Engineer: The target is a winged helix DNA-binding domain-containing protein from Candidatus Thorarchaeota: MGLDGDLLSALVGLMEEDRETMVPTRLSILVYLYFTQNATFPVLQKKLGLTSGNLSSHLRKLEELGLIRISKRFVDLKPTTFAVLTKEGAERVRNQMVRMRELVSMVVNKEPKSEE

The starting antibody Fv, numbered sequentially along each chain, is: VH: EVQLVESGGGLVKPGGSLKLSCAASGFTFSSYYMSWVRQTPEKRLELVAHIFKSGSLTYYPDTVKGRFTISRDNAKNTLYLQMSSLKSEDTAMYYCTRDGSKKNEFAYWGQGTTLTVSS VL: DIVMTQSHKFMSTSVGDRVSITCKASQDVNNDLAWYQQRPGQSPKLLIYSASNRHTGVPDRFTGSGSGTDFTFTISSVQAEDLAVYYCQQGLGLNDTFGGGTKLEIK

This is the structural model for those sequences.
């Protein structure tokens, strides 16, 4: 069995390194930005189905963690807020997804022991 | 002492391909992000690609995405840039750079290797 | 893309003068800004990172200031070896972009 080695290492990694980014809303924001690099506040709100207060709270936390930066520019003469994925954020999301993939693979490719 | 030595530049026709190499020494290669930055004949500096520590994560600006591939061999301390579908606007001096470990800072640059794309 | 603008392509100065080079970002880049020096025939060299921190070995006469969209690089007393092209660079996200450069010349 790989249970004691690889699986436990993956589980420990998720608990220790990914705790703040395993929050579903924050994970969704980070994964979206992983593919888009940046997004406006309205786009994130619409695409992820979030209230403005909820989204604002999660973006502030992600910025405090250094995983995104909040940036402002004018779009069509209106001040517009962007969330921008940082290099650290991109690496953090990638590593988290690699750990999750390993976890999924272990469970999907191995069956629980029989009662014999 | 940190050293970065590029090689592989030359003259290529439009549509052609070329692979650049960068030999790194004087630091723990696998601990740093690496990048290619180019300088055009007009002296503009442009990011070409980033590669993250393990080599499994990369980033490309739209200008080269789909045409260029950055890679690294951490066992050989070597950075690569495979370029294909080359255009005249890819003519530049290509620099190998050691990127930061957290911050975006290009603290060490090689001496560069020149790519000329011309009929 | 974040456009970095150095409004002066050329600046003339004399040894001993104070000179300031400006850089403007098209959007807020916080303090994720670096300054590079490129002497003729040489590779770029990092002088300032995080808007105001001197890289190791950079003389005290080189300083950086600003945040957000407006940044300034200052040489307090120009030396002959400071004649170069100076570039700003934003590093907010993954797509680092550079200013067009400012060439510093002696009259």
């Amino acid at each position: 069995m790989g249970l004691d080695g690889d699986l436990l290492s993956a589980l420990v990694g998720l608990m220790e390194e990914d705790r703040e980014t395993m929050v579903p809303t924050r994970l969704s924001i980070l994964v979206y930005l992983y593919f888009t690099q940046n997004a406006t506040f309205p786009v994130l709100q619409k695409k992820l189905g979030l209230t403005s207060g909820n989204l604002s709270s999660h973006l502030r936390k992600l910025e405090e963690l250094g995983l995104i930066r909040i940036s402002k520019r004018f779009v069509d003469l209106k001040p517009t807020t962007f969330a921008v994925l940082t290099k650290e954020g991109a690496e953090r999301v990638r590593n988290q997804m690699v750990r999750m993939r390993e976890l999924v693979s272990m469970v999907v490719n191995k069956e629980p022991k029989s009662e014999e | 002492e940190v050293q970065l030595v590029e090689s592989g530049g030359g003259l290529v026709k439009p549509g052609g391909s070329l692979k650049l190499s960068c030999a790194a020494s004087g630091f723990t290669f696998s601990s740093y992000y690496m990048s290619w930055v180019r300088q055009t004949p007009e002296k503009r500096l442009e990011l070409v690609a980033h590669i993250f520590k393990s080599g499994s994560l990369t980033y490309y600006p739209d200008t080269v995405k789909g045409r260029f591939t950055i890679s690294r061999d951490n066992a050989k301390n070597t950075l690569y840039l495979q370029m294909s579908s080359l255009k005249s606007e890819d003519t530049a001096m290509y620099y190998c750079t050691r990127d930061g470990s957290k911050k975006n800072e290009f603290a060490y640059w090689g001496q560069g290797t020149t790519l000329t794309v011309s009929s | 893309d974040i456009v970095m603008t150095q409004s002066h392509k050329f600046m003339s100065t004399s040894v001993g003068d104070r000179v300031s080079i400006t850089c403007k970002a098209s959007q807020d880049v916080n303090n994720d800004l670096a300054w590079y020096q490129q002497r003729p025939g040489q590779s770029p060299k990092l002088l300032i990172y995080s808007a105001s921190n001197r890289h190791t070995g950079v003389p005290d006469r080189f300083t950086g200031s600003g945040s957000g969209t407006d940044f300034t690089f200052t040489i307090s007393s120009v030396q002959a070896e400071d004649l170069a092209v100076y570039y700003c660079q934003q590093g907010l996200g993954l797509n680092d972009t550079f200013g067009g450069g400012t060439k510093l010349e002696i009259k």

Analyst: All structures and binding effects here are computed by a model, not measured.

Engineer: With that design as the template, what does light N31->K in CDR-L1 do? The asparagine has no steady contact with the target.

Analyst: The edit is predicted to be neutral, so the template stays. Lysine finds no lasting partner either, which probably explains why the added charge matters so little.

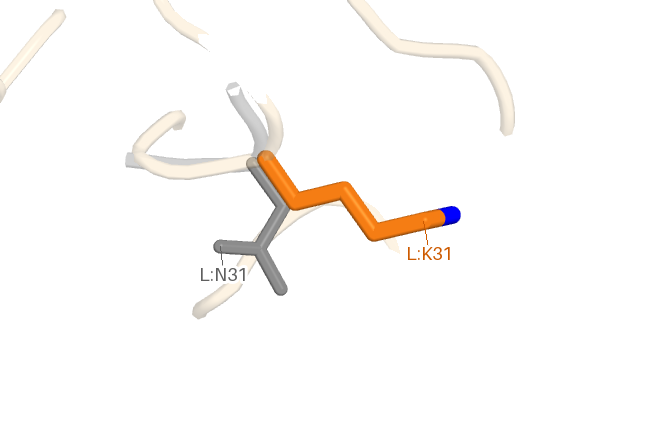
Light N31->K, with the old side chain gray and the new one orange; target residues, blue in these close-ups, are too distant to be drawn here. Throughout, dashed lines are the polar contacts of just the one model drawn; the text follows the consensus of the predictions, so the two can differ.

Engineer: What about heavy Y33->Q + light L92->Q? The CDR-H1 tyrosine lies against target K87 and E91 and hydrogen-bonds to E91. The CDR-L3 leucine touches target R69 and V84.

Analyst: This variant is expected to be a much weaker binder, and the model cannot place it reliably. Both edits trade nonpolar surface for a polar amide, which may be costly, but their effects cannot be separated.

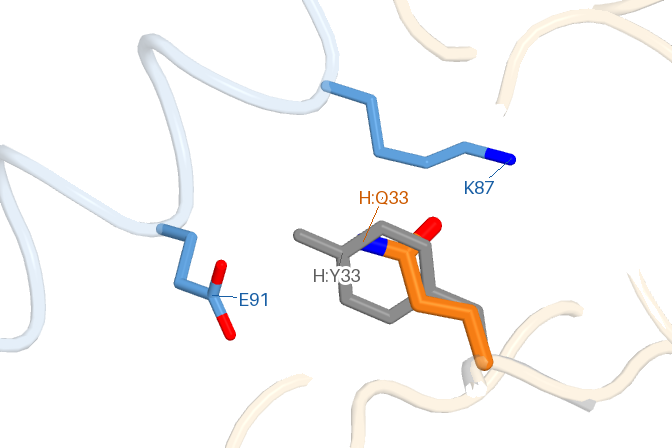
Heavy Y33->Q laid onto the template's pose, with target K87 and E91.

Engineer: And light L92->F alone, changing that leucine against target R69 and V84?

Analyst: Predicted affinity decreases sharply, and no dependable binding arrangement emerges. Phenylalanine is still hydrophobic, so shape may be the issue: a broad, rigid ring might not fit where a branched leucine does.

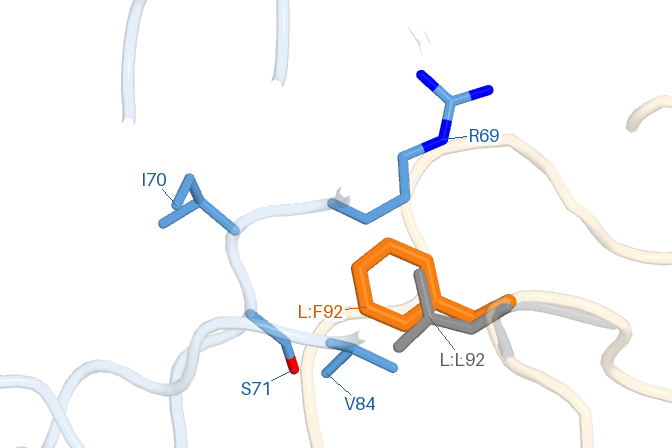
Light L92->F laid onto the template's pose, with target R69, I70, S71 and V84.

Engineer: Next is light D28->N in CDR-L1. The aspartate rests against target S71 and makes hydrogen bonds involving backbone with S71 and K72.

Analyst: The predicted effect is strongly negative, with the docking left uncertain. The old contacts do not explain that, since asparagine could keep backbone bonds. Perhaps the negative charge suits this strand, which carries target R69, K72 and R73.

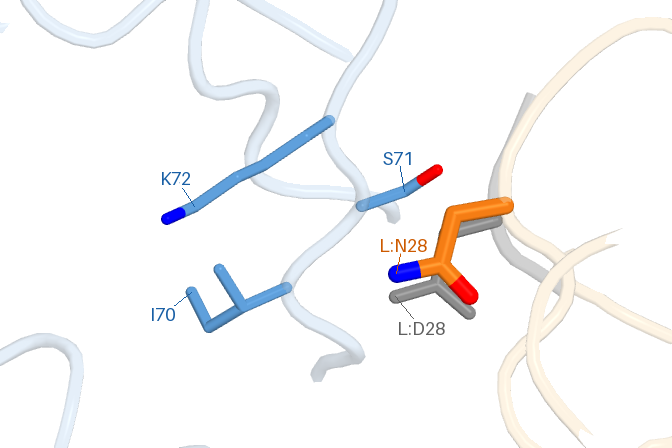
Light D28->N beside target I70, S71 and K72.

Engineer: How does heavy N104->D in CDR-H3 fare? The asparagine touches target K87 and hydrogen-bonds to it.

Analyst: It comes out ahead in the prediction and becomes the template. The aspartate has no consistent target contact, so direct interactions do not account for the gain. A longer-range attraction to the target's basic residues is one possibility.

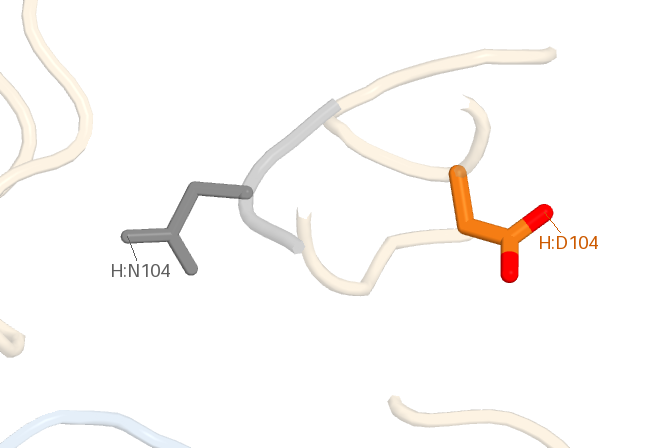
Heavy N104->D, with the old binder laid onto the new pose and no target residue near enough to draw.

Engineer: In this template, light L94 of CDR-L3 sits against target K87 and A90. What happens with light L94->S?

Analyst: That is predicted to be highly deleterious, and the model settles on no trustworthy complex. A small, polar serine probably cannot cover the alanine and the hydrocarbon stem of the lysine on this target helix.

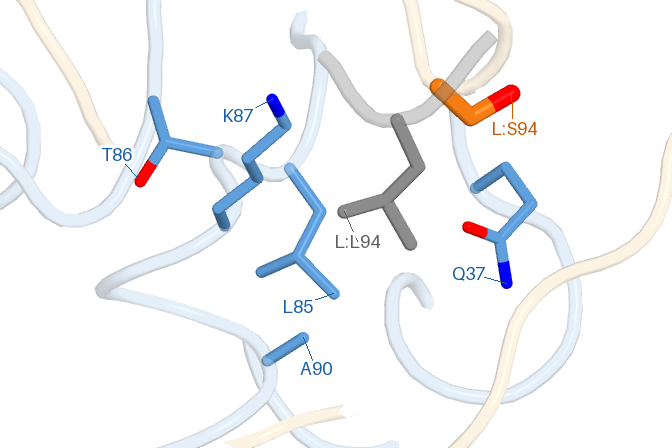
Light L94->S laid onto the template's pose, with target residues including K87 and A90.

Engineer: Consider heavy Y33->H + light D28->L. The tyrosine contacts target K87 and E91, while the aspartate lies along target S71 and K72 with its backbone-mediated bonds.

Analyst: The pair falls far behind in the prediction, and its position on the target is unclear. Losing the charge at light 28 could be enough, given the asparagine result, but the histidine may contribute too.

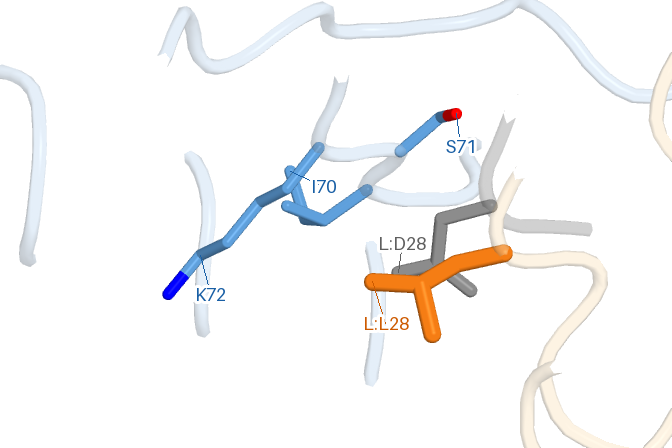
Light D28->L beside target I70, S71 and K72.

Engineer: Then what of heavy Y33->I by itself, replacing the ring that touches target K87 and hydrogen-bonds to E91?

Analyst: Predicted affinity is about unchanged, and the template stays. Isoleucine keeps the contact with target K87 but gives up E91. Heavy D99 now leans on K87 too, while light N31 loses a hydrogen bond to target R69 that it makes in the current template. Neither the ring nor its hydroxyl seems essential when nonpolar contact with K87 remains.

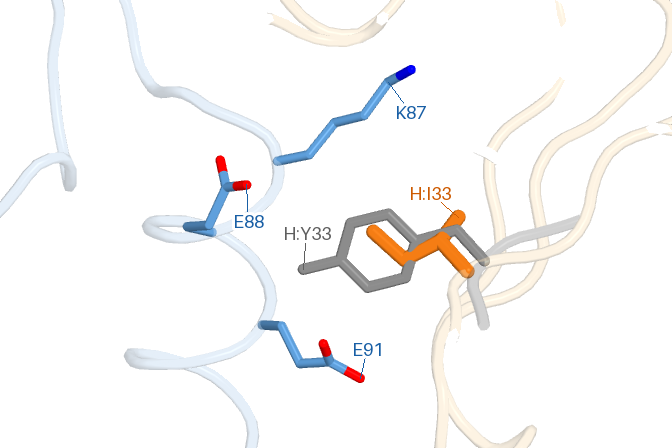
Heavy Y33->I with target K87, E88 and E91.

Engineer: Heavy D99 in CDR-H3 forms a salt bridge with target K87. What does heavy D99->L do?

Analyst: The variant is expected to be a stronger binder, and it is the new template. Leucine nestles against target K87, which gains a salt bridge from heavy D104 and a hydrogen bond from the light G93 backbone. Light N31 loses its bond to target R69. A lysine has a greasy stem and a charged tip, so the likely benefit is covering the stem while other groups satisfy the tip.

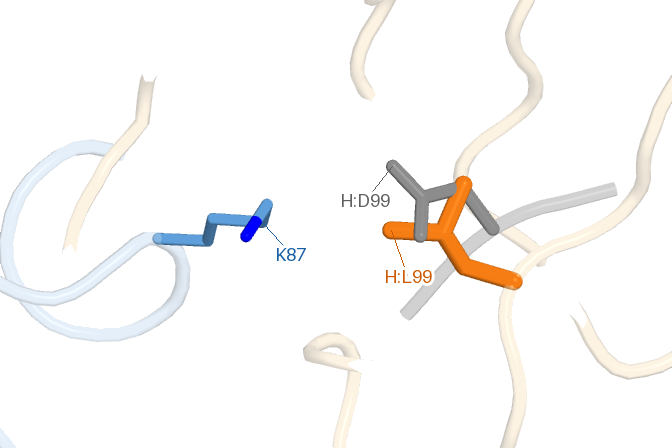
Heavy D99->L with target K87.

Engineer: Now take heavy K53->S + heavy K103->H. In CDR-H2, K53 touches target E91 and makes a backbone hydrogen bond to it. In CDR-H3, K103 makes one to target K87.

Analyst: Predicted affinity drops steeply, leaving no reliable structure to inspect. Backbone bonds could survive either edit, so the cause may be the loss of two positive charges near target E88 and E91. Neither edit can be singled out.

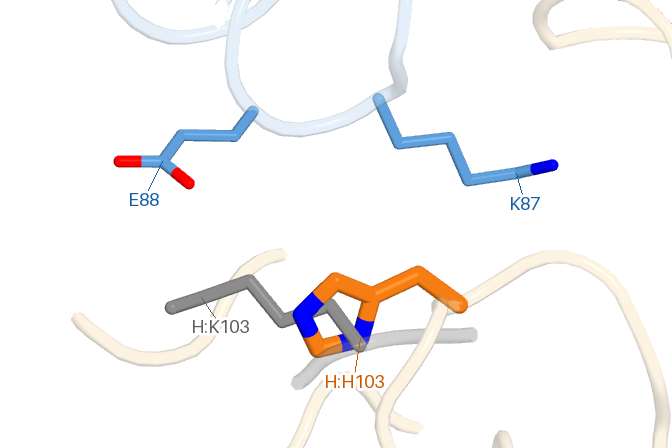
Heavy K103->H with target K87 and E88.

Engineer: And heavy F52->Y? That CDR-H2 ring rests against target K87 and E91.

Analyst: The predicted effect is negative. Tyrosine keeps the contact with target E91 but loses K87, and heavy Y33 loses K87 as well. A new salt bridge from heavy K103 to target E88 does not make up for it. The added hydroxyl appears to disturb the nonpolar cover around the lysine.

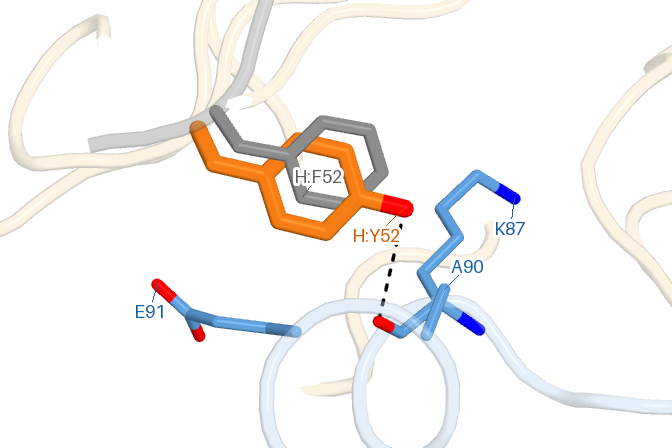
Heavy F52->Y with target K87, A90 and E91.

Engineer: What about light Q27->L + light D32->Y, both in CDR-L1? The glutamine hydrogen-bonds to target S71 and R73 and lies against R73. The aspartate forms a salt bridge with target R69.

Analyst: Predicted affinity increases, and both edits enter the template. Leucine keeps the contact with target R73 without the hydrogen bonds. Tyrosine both lies against target R69 and hydrogen-bonds to it, and the backbones of light G91 and L92 now bond to R69 too. Heavy D104 gives up its bridge to target K87. Enclosing an arginine may be worth more than one exposed ion pair, though the credit belongs to the two edits together.

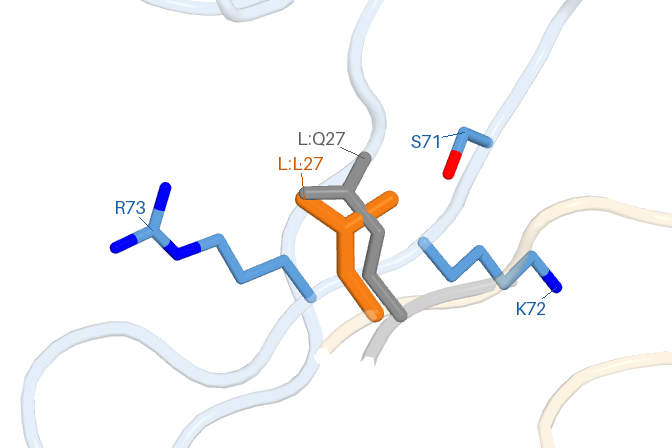
Light Q27->L with target S71, K72 and R73.

Engineer: How about heavy K53->Y + light L92->A? The lysine has its backbone bond to target E91. The leucine has one to target R69 and also touches R69 and V84.

Analyst: This variant comes out far behind in the prediction. Tyrosine touches target E91 without the backbone bond. Alanine keeps its bond to R69 but loses the close fit against R69 and V84, and light N30 loses a hydrogen bond to the target I70 backbone. A gap left by the leucine is a plausible cause, although the heavy edit could share the blame.

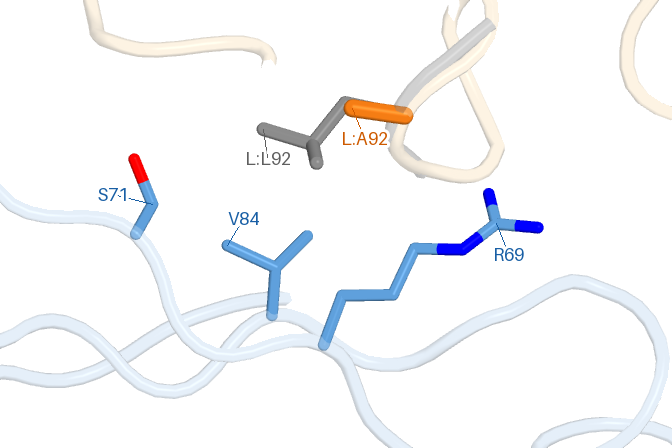
Light L92->A with target R69, S71 and V84.

Engineer: What do heavy Y33->I + light N31->K do together on this template? The tyrosine still contacts target K87 and E91, with a hydrogen bond to E91, and the asparagine has no steady partner.

Analyst: The combination is predicted to be neutral, as each edit is alone, so the template stays. Isoleucine touches target K87, and light K31 finds no stable contact. Heavy K53 swaps its backbone bond to target E91 for a salt bridge, and heavy K103 comes to rest against K87. Light N30 and Y32 lose their hydrogen bonds to target I70 and R69. The gains and losses seem to cancel.

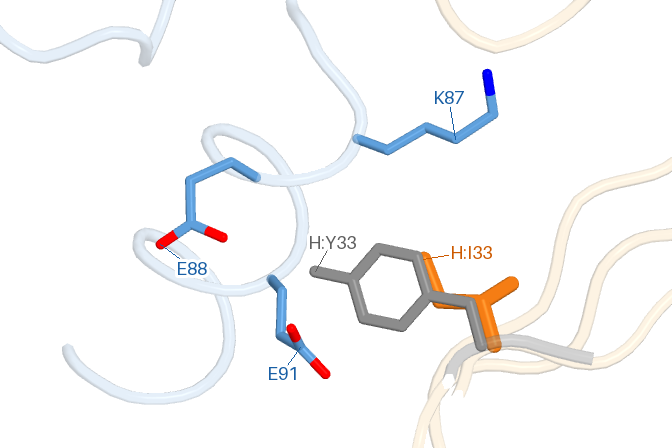
Heavy Y33->I with target K87, E88 and E91.

Engineer: Which design is best overall?

Analyst: The one carrying heavy D99->L + heavy N104->D + light Q27->L + light D32->Y: VH: EVQLVESGGGLVKPGGSLKLSCAASGFTFSSYYMSWVRQTPEKRLELVAHIFKSGSLTYYPDTVKGRFTISRDNAKNTLYLQMSSLKSEDTAMYYCTRLGSKKDEFAYWGQGTTLTVSS VL: DIVMTQSHKFMSTSVGDRVSITCKASLDVNNYLAWYQQRPGQSPKLLIYSASNRHTGVPDRFTGSGSGTDFTFTISSVQAEDLAVYYCQQGLGLNDTFGGGTKLEIK

It is expected to be a much stronger binder than the start, with moderate confidence in the modelled interface.

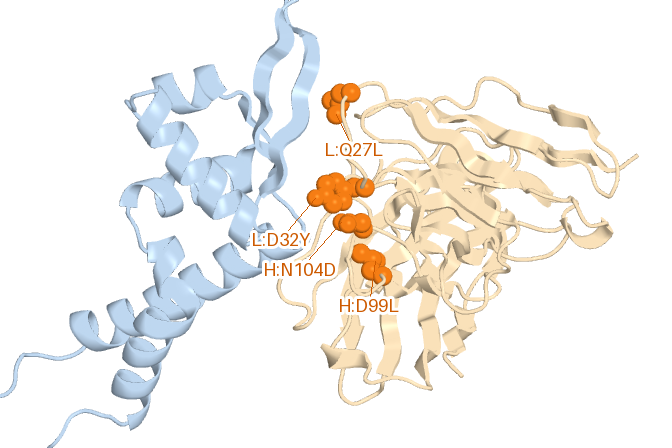
The whole final complex, with the target pale blue, the binder pale orange and the side chains that differ from the start as orange spheres.

Engineer: So what does this target want from a binder?

Analyst: The predictions favor surrounding two basic target residues, K87 and R69, with both nonpolar and polar partners. Target K87 is covered by heavy Y33, H50, F52 and L99 and light L94, with a salt bridge from light D96. Heavy L57 extends that patch to target Y34, A90, E91 and R94. Target R69 is held by light Y32 and L92, backbone hydrogen bonds and, in the final model, a salt bridge from heavy D104. Along the same target strand, light D28 meets S71 and K72, and light L27 meets R73.

The favored side chains are leucine at heavy 99 and light 92 and 94, phenylalanine at heavy 52, and aspartate at heavy 104 and light 28. Light L27 and Y32 are supported as a pair. The lysines at heavy 53 and 103 are safest kept, though that evidence comes only from combined edits. Heavy 33 tolerates isoleucine, and light 31 tolerates lysine.

The predictions argue against a bulky ring at light 92, a small polar residue at light 94, a hydroxyl on heavy F52, and removing the charge at light 28. An existing salt bridge is not automatically worth keeping, since covering the basic side chain can do better in the model when other groups supply its polar contacts.